User: A lone tyrosine stands out on the helical face of bacterial flagellar protein FliJ where this antibody Fv is modelled.

Target: MAVPFHLQTLLDYRQLKERQAKQSLASALQRQEAVLVEINRMRAELDCLCRDFVRRQAEGLPAAEIDLYQRNIQLRQHQLHQLEDELQQKKAEVAEARNLLLKISTEKKSVERLRDRHEREQLQRQKRLEGAVLDEIALRNLGEMS

Starting Fv: VH: EVKLLESGPGLVQPSQTLSLTCTVSGFSLTSYLVSWVRQPPGKGLEWIAAILPGGRTFYNSALKSRLSINRDTSKSQVFLKMNSLQTEDTAIYFCTRDKQLYVFAYWGPGTMVTVSS VL: DIQMTQSPPSLSASLGDKVTITCQASQDVGSYVAWYQQKPGKAPRQLIRYGSYLELGTPSRFSGSGSGRDFSFSISNVASEDIASYYCLQDYFGFTFGAGTKLEIK

Structure prediction before any mutation:
Amino acid sequence: MAVPFHLQTLLDYRQLKERQAKQSLASALQRQEAVLVEINRMRAELDCLCRDFVRRQAEGLPAAEIDLYQRNIQLRQHQLHQLEDELQQKKAEVAEARNLLLKISTEKKSVERLRDRHEREQLQRQKRLEGAVLDEIALRNLGEMS
Amino acid sequence: EVKLLESGPGLVQPSQTLSLTCTVSGFSLTSYLVSWVRQPPGKGLEWIAAILPGGRTFYNSALKSRLSINRDTSKSQVFLKMNSLQTEDTAIYFCTRDKQLYVFAYWGPGTMVTVSS
Amino acid sequence: DIQMTQSPPSLSASLGDKVTITCQASQDVGSYVAWYQQKPGKAPRQLIRYGSYLELGTPSRFSGSGSGRDFSFSISNVASEDIASYYCLQDYFGFTFGAGTKLEIK
């Protein structure tokens, strides 16, 4: 008869916490990726606008149009800085989720080591019981031969 | 959409057994932790029992001798049984589900249980 | 089983104040403490998990700290929407709420 692992409920609970922490990290990474995609789009648009401005200046651009380009570039730089600030916040959220997952995983592994020891002890007990049965069968067979 | 709905008898007498049912929709009982939490009128929250995704149960130790939590995953139902009721067991009983590390994230509207002779 | 002793049972604060609520666990619970807010007639909402990690959407004026047995929860710059009852919760093994702290604005 196998003896149940005394801490199985705690282990199941720690396994649940680890799964939940992994899901939380995945969600944080998805939010970070969404902001990165938006930043890359805004940087490409700003780069195109700046190259267009340089080209138009070389062709001769009225002062009023220079002013409109400069204001549009400044607006987009401001928007990009806001997105970059948002990215720093998302990076902090990912770092927190990783740190929490590590702590929870370490605590789960401590209980897993106890479960693994229990399983080895149950296997050893099973082997002793089987050996005793085989020894009794062998003694009966020797008595019949003799 | 995640929903939980409690149902129960309303009024029961002392020493009787309480039977509550939580009917869930929008998720599988085998994927989430479901708990029962109660709140006496004007008082604080008390966790009663939970059932893990794998089916293992655990209980508030002060109440454990009177409690049983079970589920029928095919009917999307979780059951709470509490015997030997006393007037102190008068409370609103809520069924709850976790969301990641948010232990009590989704709540049913609760069912009022009054224990009175 | 794990007990959570929460104090004070009630607080009265002025707008803009900083308030602090404490919980003491009967045993070492690591950092497995969450903080819940419950407004009248509403379901409780988790504000902080694992001692100090703000839930998504929790204002930064809320904070938590502590590990082991001693935990604290603070609201800086108290606002009128912070009128609620607050509960600590251990989730180390099983779940135990503190008795709660009712916050009122004077």

How should I read the trials?

Reply: Every structure and binding verdict is computed, not measured. Numbering is sequential along each chain. Each trial modifies the reference, the best design so far, and is compared with it.

User: Heavy-chain Val103 grazes target Lys17; light-chain Tyr32 contacts target Arg14, Lys17 and Glu107. Would Val103Ile/Tyr32Arg be a gain or a loss?

Reply: A predicted loss. Ile103 grazes target Tyr13. Arg32 forms a salt bridge with Glu107 but lies near Arg14, where repulsion may outweigh it.

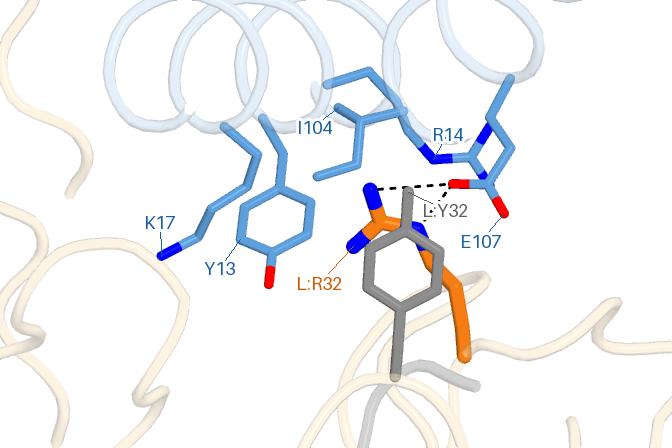
Light-chain Tyr32Arg near target Arg14, Lys17 and Glu107, with the old side chain gray, the new orange and target residues blue. Each close-up shows one of several predicted models, with close polar atoms joined by dashes; the description keeps to bonds found in a majority of the models.

User: Heavy-chain Gln100 contacts target Gln20, Gln23, Ser24 and Ser27; light-chain Tyr92 rests against target Arg14. What is predicted for Gln100Glu/Tyr92Asp?

Reply: Improvement. Glu100 keeps a hydrogen bond to Ser27, while Asp92 forms a salt bridge with Arg14, plausibly a better match than a neutral ring. This becomes the reference.

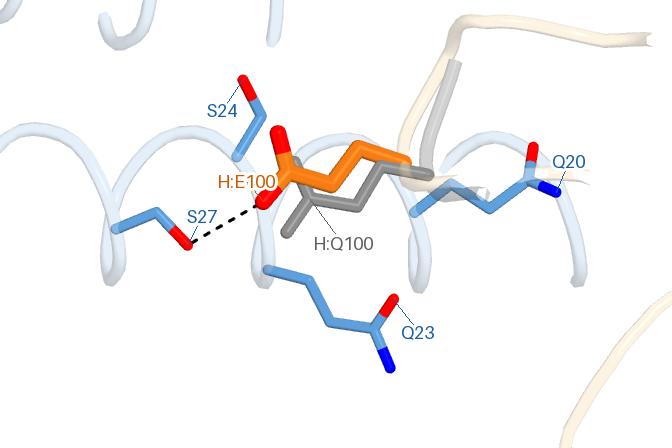
Heavy-chain Gln100Glu beside target Gln20, Gln23, Ser24 and Ser27.

User: Heavy-chain Leu33 touches target Leu16, and heavy-chain Leu101 sits among target Gln20, Ala21, Leu100 and Ile104. Light-chain Tyr53 contacts target Glu96, Asn99, Leu100 and Lys103. Characterise Leu33Gly/Leu101Lys/Tyr53Lys.

Reply: Very unfavourable: predicted binding suffers badly. No reliable pose emerges. Burying a charge in a largely hydrophobic patch could be costly, as could losing the other side chains' packing.

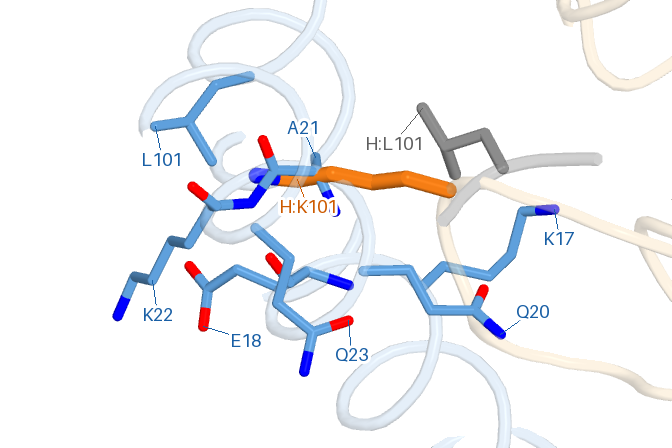
Heavy-chain Leu101Lys, laid onto the earlier design's pose, near target Lys17, Gln20 and Ala21.

User: Light-chain framework Arg49 hydrogen-bonds to target Ser24. Would Arg49Leu, with Leu101Trp in that same heavy-chain position, be a gain or a loss?

Reply: A large predicted loss, with the placement uncertain. Tryptophan may be too bulky between the helices, and Leu49 cannot make a side-chain hydrogen bond.

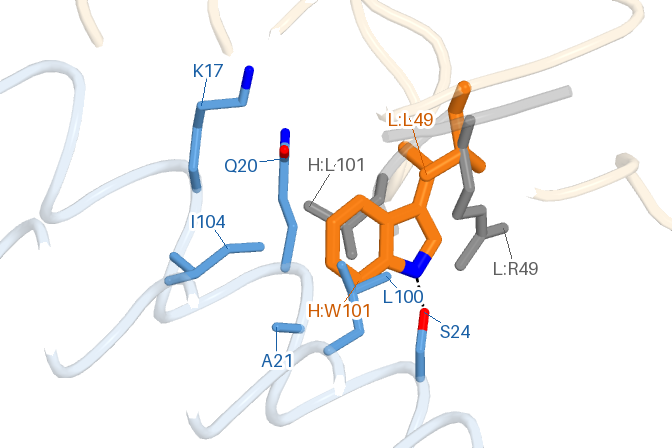
Heavy-chain Leu101Trp and light-chain Arg49Leu near target Ala21, Ser24, Leu100 and Ile104.

User: Heavy-chain Arg56 pairs with target Asp12. Light-chain Tyr32 contacts target Lys17, Ile104 and Glu107, and light-chain Tyr53 lies against target Glu96 and Leu100. What binding consequence is expected from Arg56Thr/Tyr32Trp/Tyr53Asp?

Reply: Essentially none, so the reference stays. Thr56 hydrogen-bonds to Asp12, Trp32 preserves the tyrosine's contacts, and Asp53 only brushes Leu100. The old side chains seem replaceable, though effects could cancel.

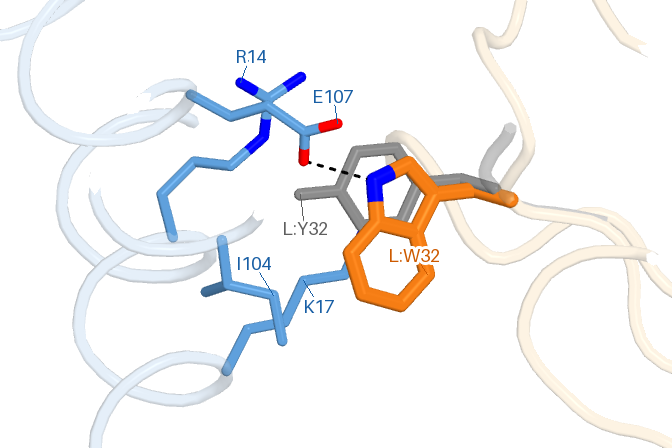
Light-chain Tyr32Trp among target Arg14, Lys17, Ile104 and Glu107.

User: Heavy-chain Leu52 skims target Asp12 and Leu16. Light-chain Asp92 pairs with target Arg14, and light-chain Phe95 meets target Tyr13. Characterise Leu52Arg/Asp92Ile/Phe95Met.

Reply: Strongly unfavourable: modelled binding falls steeply, leaving no trustworthy pose. A salt-bridging acid and an aromatic partner for Tyr13 disappear while a charge arrives near Leu16; any could contribute.

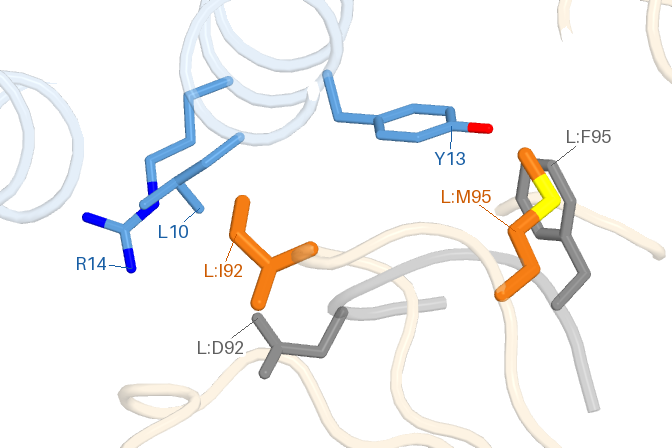
Light-chain Asp92Ile/Phe95Met near target Leu10, Tyr13 and Arg14.

User: Light-chain Gly30 has no steady target contact. Would Gly30Leu be a gain or a loss?

Reply: A predicted gain, and the new reference. Leu30 packs against target Glu107, probably adding buried surface where glycine offers no side chain. The gain comes despite light-chain Asp91 losing its salt bridge to target Lys17.

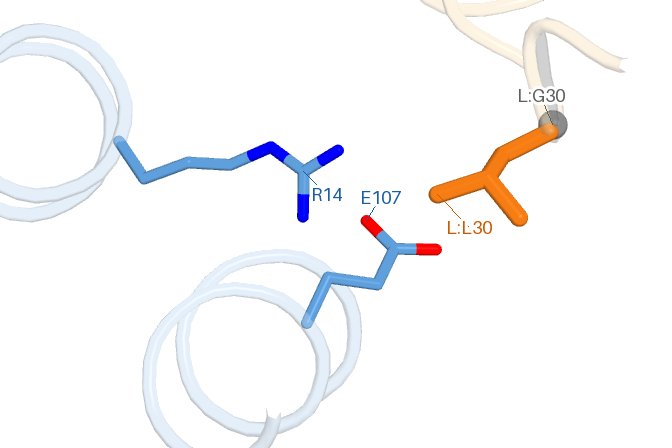
Light-chain Gly30Leu beside target Arg14 and Glu107.

User: Heavy-chain Leu52 now touches target Asp12, and the backbone of light-chain Asp91 hydrogen-bonds to target Lys17. What change is predicted for Leu52Val/Asp91Glu?

Reply: None. The longer Glu91 restores a salt bridge to Lys17, while the shorter Val52 leaves Asp12 and just grazes target Leu16. These may offset each other, and the reference stands.

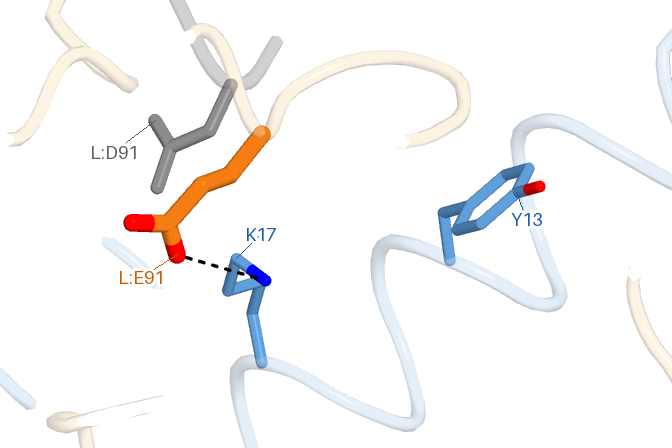
Light-chain Asp91Glu near target Tyr13 and Lys17.

User: Heavy-chain Leu52 still touches Asp12, heavy-chain Leu101 now also reaches target Lys17, and light-chain Arg49 contacts target Ser24 and Leu100. Characterise Leu52Pro/Leu101Val/Arg49Pro.

Reply: Highly unfavourable: predicted binding drops sharply, with no dependable pose. Two prolines could distort the backbone, and valine may underfill the space leucine occupies.

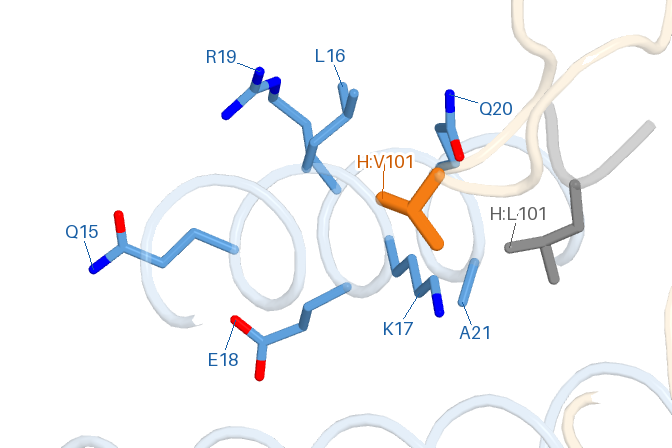
Heavy-chain Leu101Val, laid onto the earlier design's pose, near target Lys17, Gln20 and Ala21.

User: Heavy-chain Glu100 lies along target Gln23 and Ser24, hydrogen-bonding to Ser27 and, through backbone, Gln20. Would the reversion Glu100Gln be a gain or a loss?

Reply: Neither one, as predicted, so Glu100 stays. Glutamine keeps the packing and the Ser27 bond. The negative charge seems unnecessary, which suggests light-chain Tyr92Asp drives the earlier paired improvement.

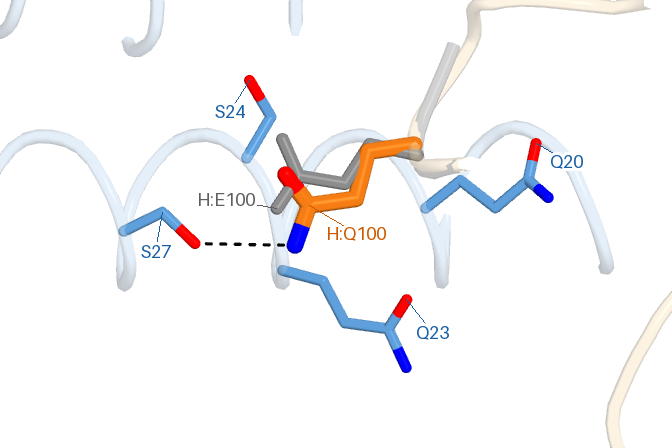
Heavy-chain Glu100Gln beside target Gln20, Gln23, Ser24 and Ser27.

User: Heavy-chain Leu52 and Arg56 both meet target Asp12, the arginine also touching Gln8 and Thr9. Light-chain Glu55 makes no lasting contact. What consequence is expected from Leu52Phe/Arg56Thr/Glu55Ala?

Reply: Little or none, and the reference holds. Phe52 spreads across target Asp12, Tyr13 and Leu16, but neither Thr56 nor Ala55 engages the target. Extra packing may balance the lost salt bridge.

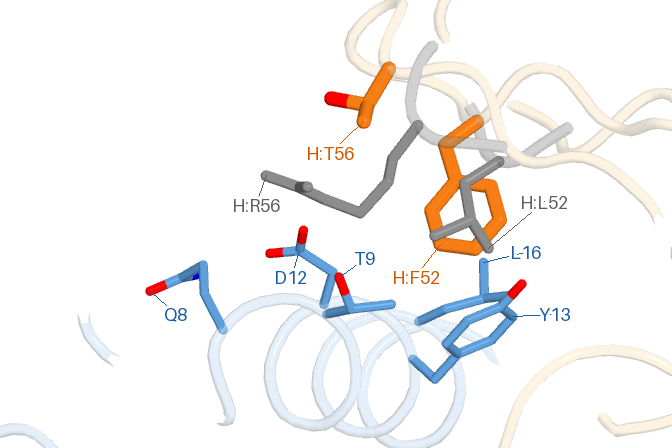
Heavy-chain Leu52Phe/Arg56Thr near target Thr9, Asp12, Tyr13 and Leu16.

User: Heavy-chain Glu100 bonds to target Ser27, light-chain Asp91 to target Lys17, and light-chain Phe93 covers target Thr9 and Leu10. Characterise Glu100Arg/Asp91Thr/Phe93Ser.

Reply: Very unfavourable: predicted binding weakens greatly. Arg100 loses the Ser27 bond and approaches target Arg31, Thr91 keeps the backbone bond, and Ser93 loses contact. Repulsion and lost hydrophobic packing are both plausible causes.

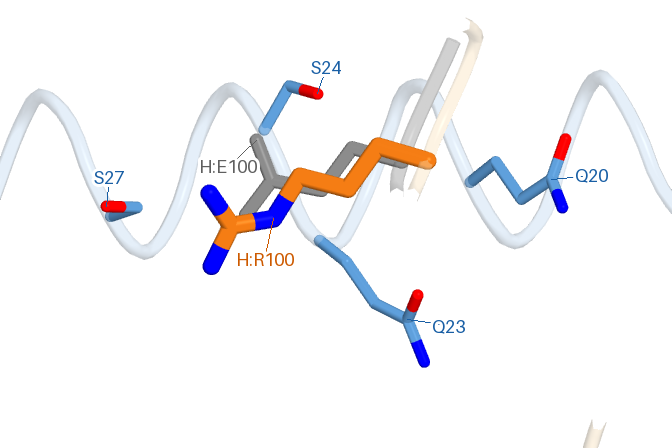
Heavy-chain Glu100Arg beside target Gln20, Gln23, Ser24 and Ser27.

User: Light-chain Tyr50 contacts target Leu100 and Lys103 and hydrogen-bonds to Glu107. Heavy-chain Leu52 and light-chain Phe93 sit as before. Would Leu52Phe/Tyr50Met/Phe93Leu be a gain or a loss?

Reply: A predicted gain, making this the reference. Met50 gives up the hydrogen bond and settles on target Leu100 and Ile104. Phe52 again spans target Asp12, Tyr13 and Leu16, while Leu93 adds Tyr13 to its contacts. Better hydrophobic fit is a likely reason, though no single substitution can be credited.

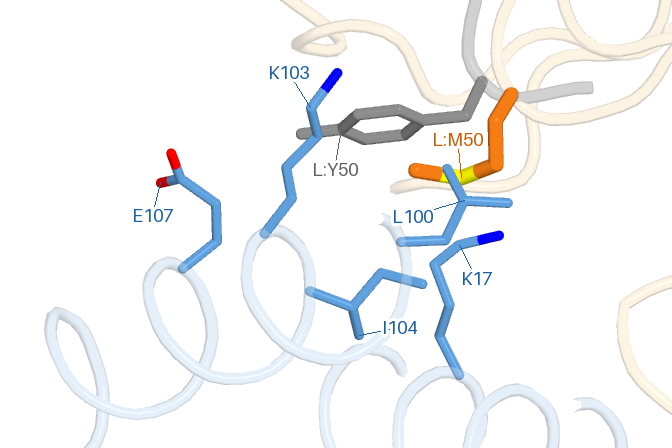
Light-chain Tyr50Met near target Leu100, Lys103, Ile104 and Glu107.

User: Heavy-chain Arg56 pairs with target Asp12, heavy-chain Leu101 sits against target Ala21, Leu100 and Ile104, and light-chain Tyr32 touches target Arg14, Lys17 and Ile104. What is predicted for Arg56Thr/Leu101Ala/Tyr32Asn?

Reply: Decline, a steep one, with no convincing pose. Thr56 appears in two neutral trials, so suspicion falls on the smaller Ala101 and Asn32, which probably leave gaps.

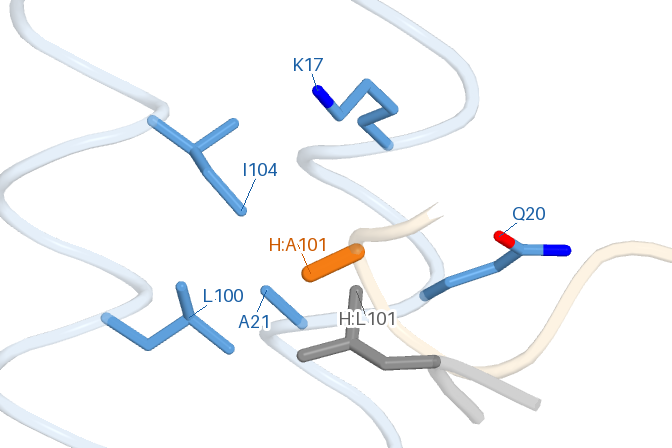
Heavy-chain Leu101Ala near target Gln20, Ala21, Leu100 and Ile104.

User: Which design comes out best overall?

Reply: The one carrying heavy-chain Leu52Phe/Gln100Glu and light-chain Gly30Leu/Tyr50Met/Tyr92Asp/Phe93Leu. Its interface is confidently modelled, and it is predicted to bind far better than the start.

Final Fv: VH: EVKLLESGPGLVQPSQTLSLTCTVSGFSLTSYLVSWVRQPPGKGLEWIAAIFPGGRTFYNSALKSRLSINRDTSKSQVFLKMNSLQTEDTAIYFCTRDKELYVFAYWGPGTMVTVSS VL: DIQMTQSPPSLSASLGDKVTITCQASQDVLSYVAWYQQKPGKAPRQLIRMGSYLELGTPSRFSGSGSGRDFSFSISNVASEDIASYYCLQDDLGFTFGAGTKLEIK

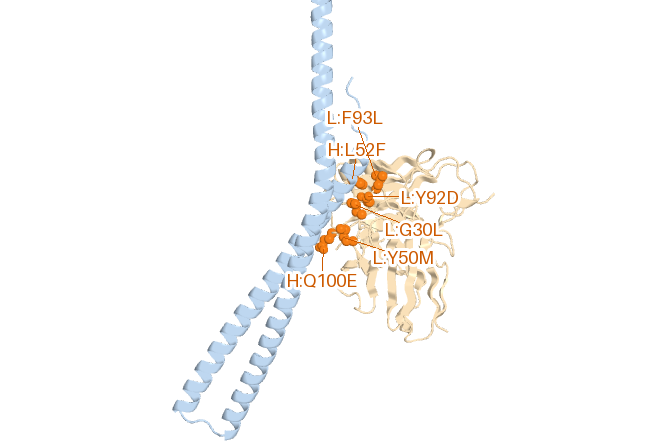
The final complex, target pale blue and binder pale orange, with side chains that differ from the start as orange spheres.

User: What does this target want from a binder?

Reply: The predictions favour hydrophobic cover in two places. Target Tyr13 is surrounded by heavy-chain Phe52 and Phe58 and light-chain Leu93 and Phe95. Target Leu100 and Ile104 take heavy-chain Leu101 and light-chain Met50. Every replacement of Leu101 fares far worse, though always alongside other substitutions.

Around these patches, the predictions favour light-chain acids at 92 and 91 facing target Arg14 and Lys17, an aromatic at light-chain 32, and leucine at light-chain 30 against target Glu107. Heavy-chain 100 accepts glutamate or glutamine for bonding to target Ser27.

They argue, less certainly, against positive charges near target Arg14 or Arg31, prolines at contact positions, and shrinking the side chains that cover the hydrophobic patches.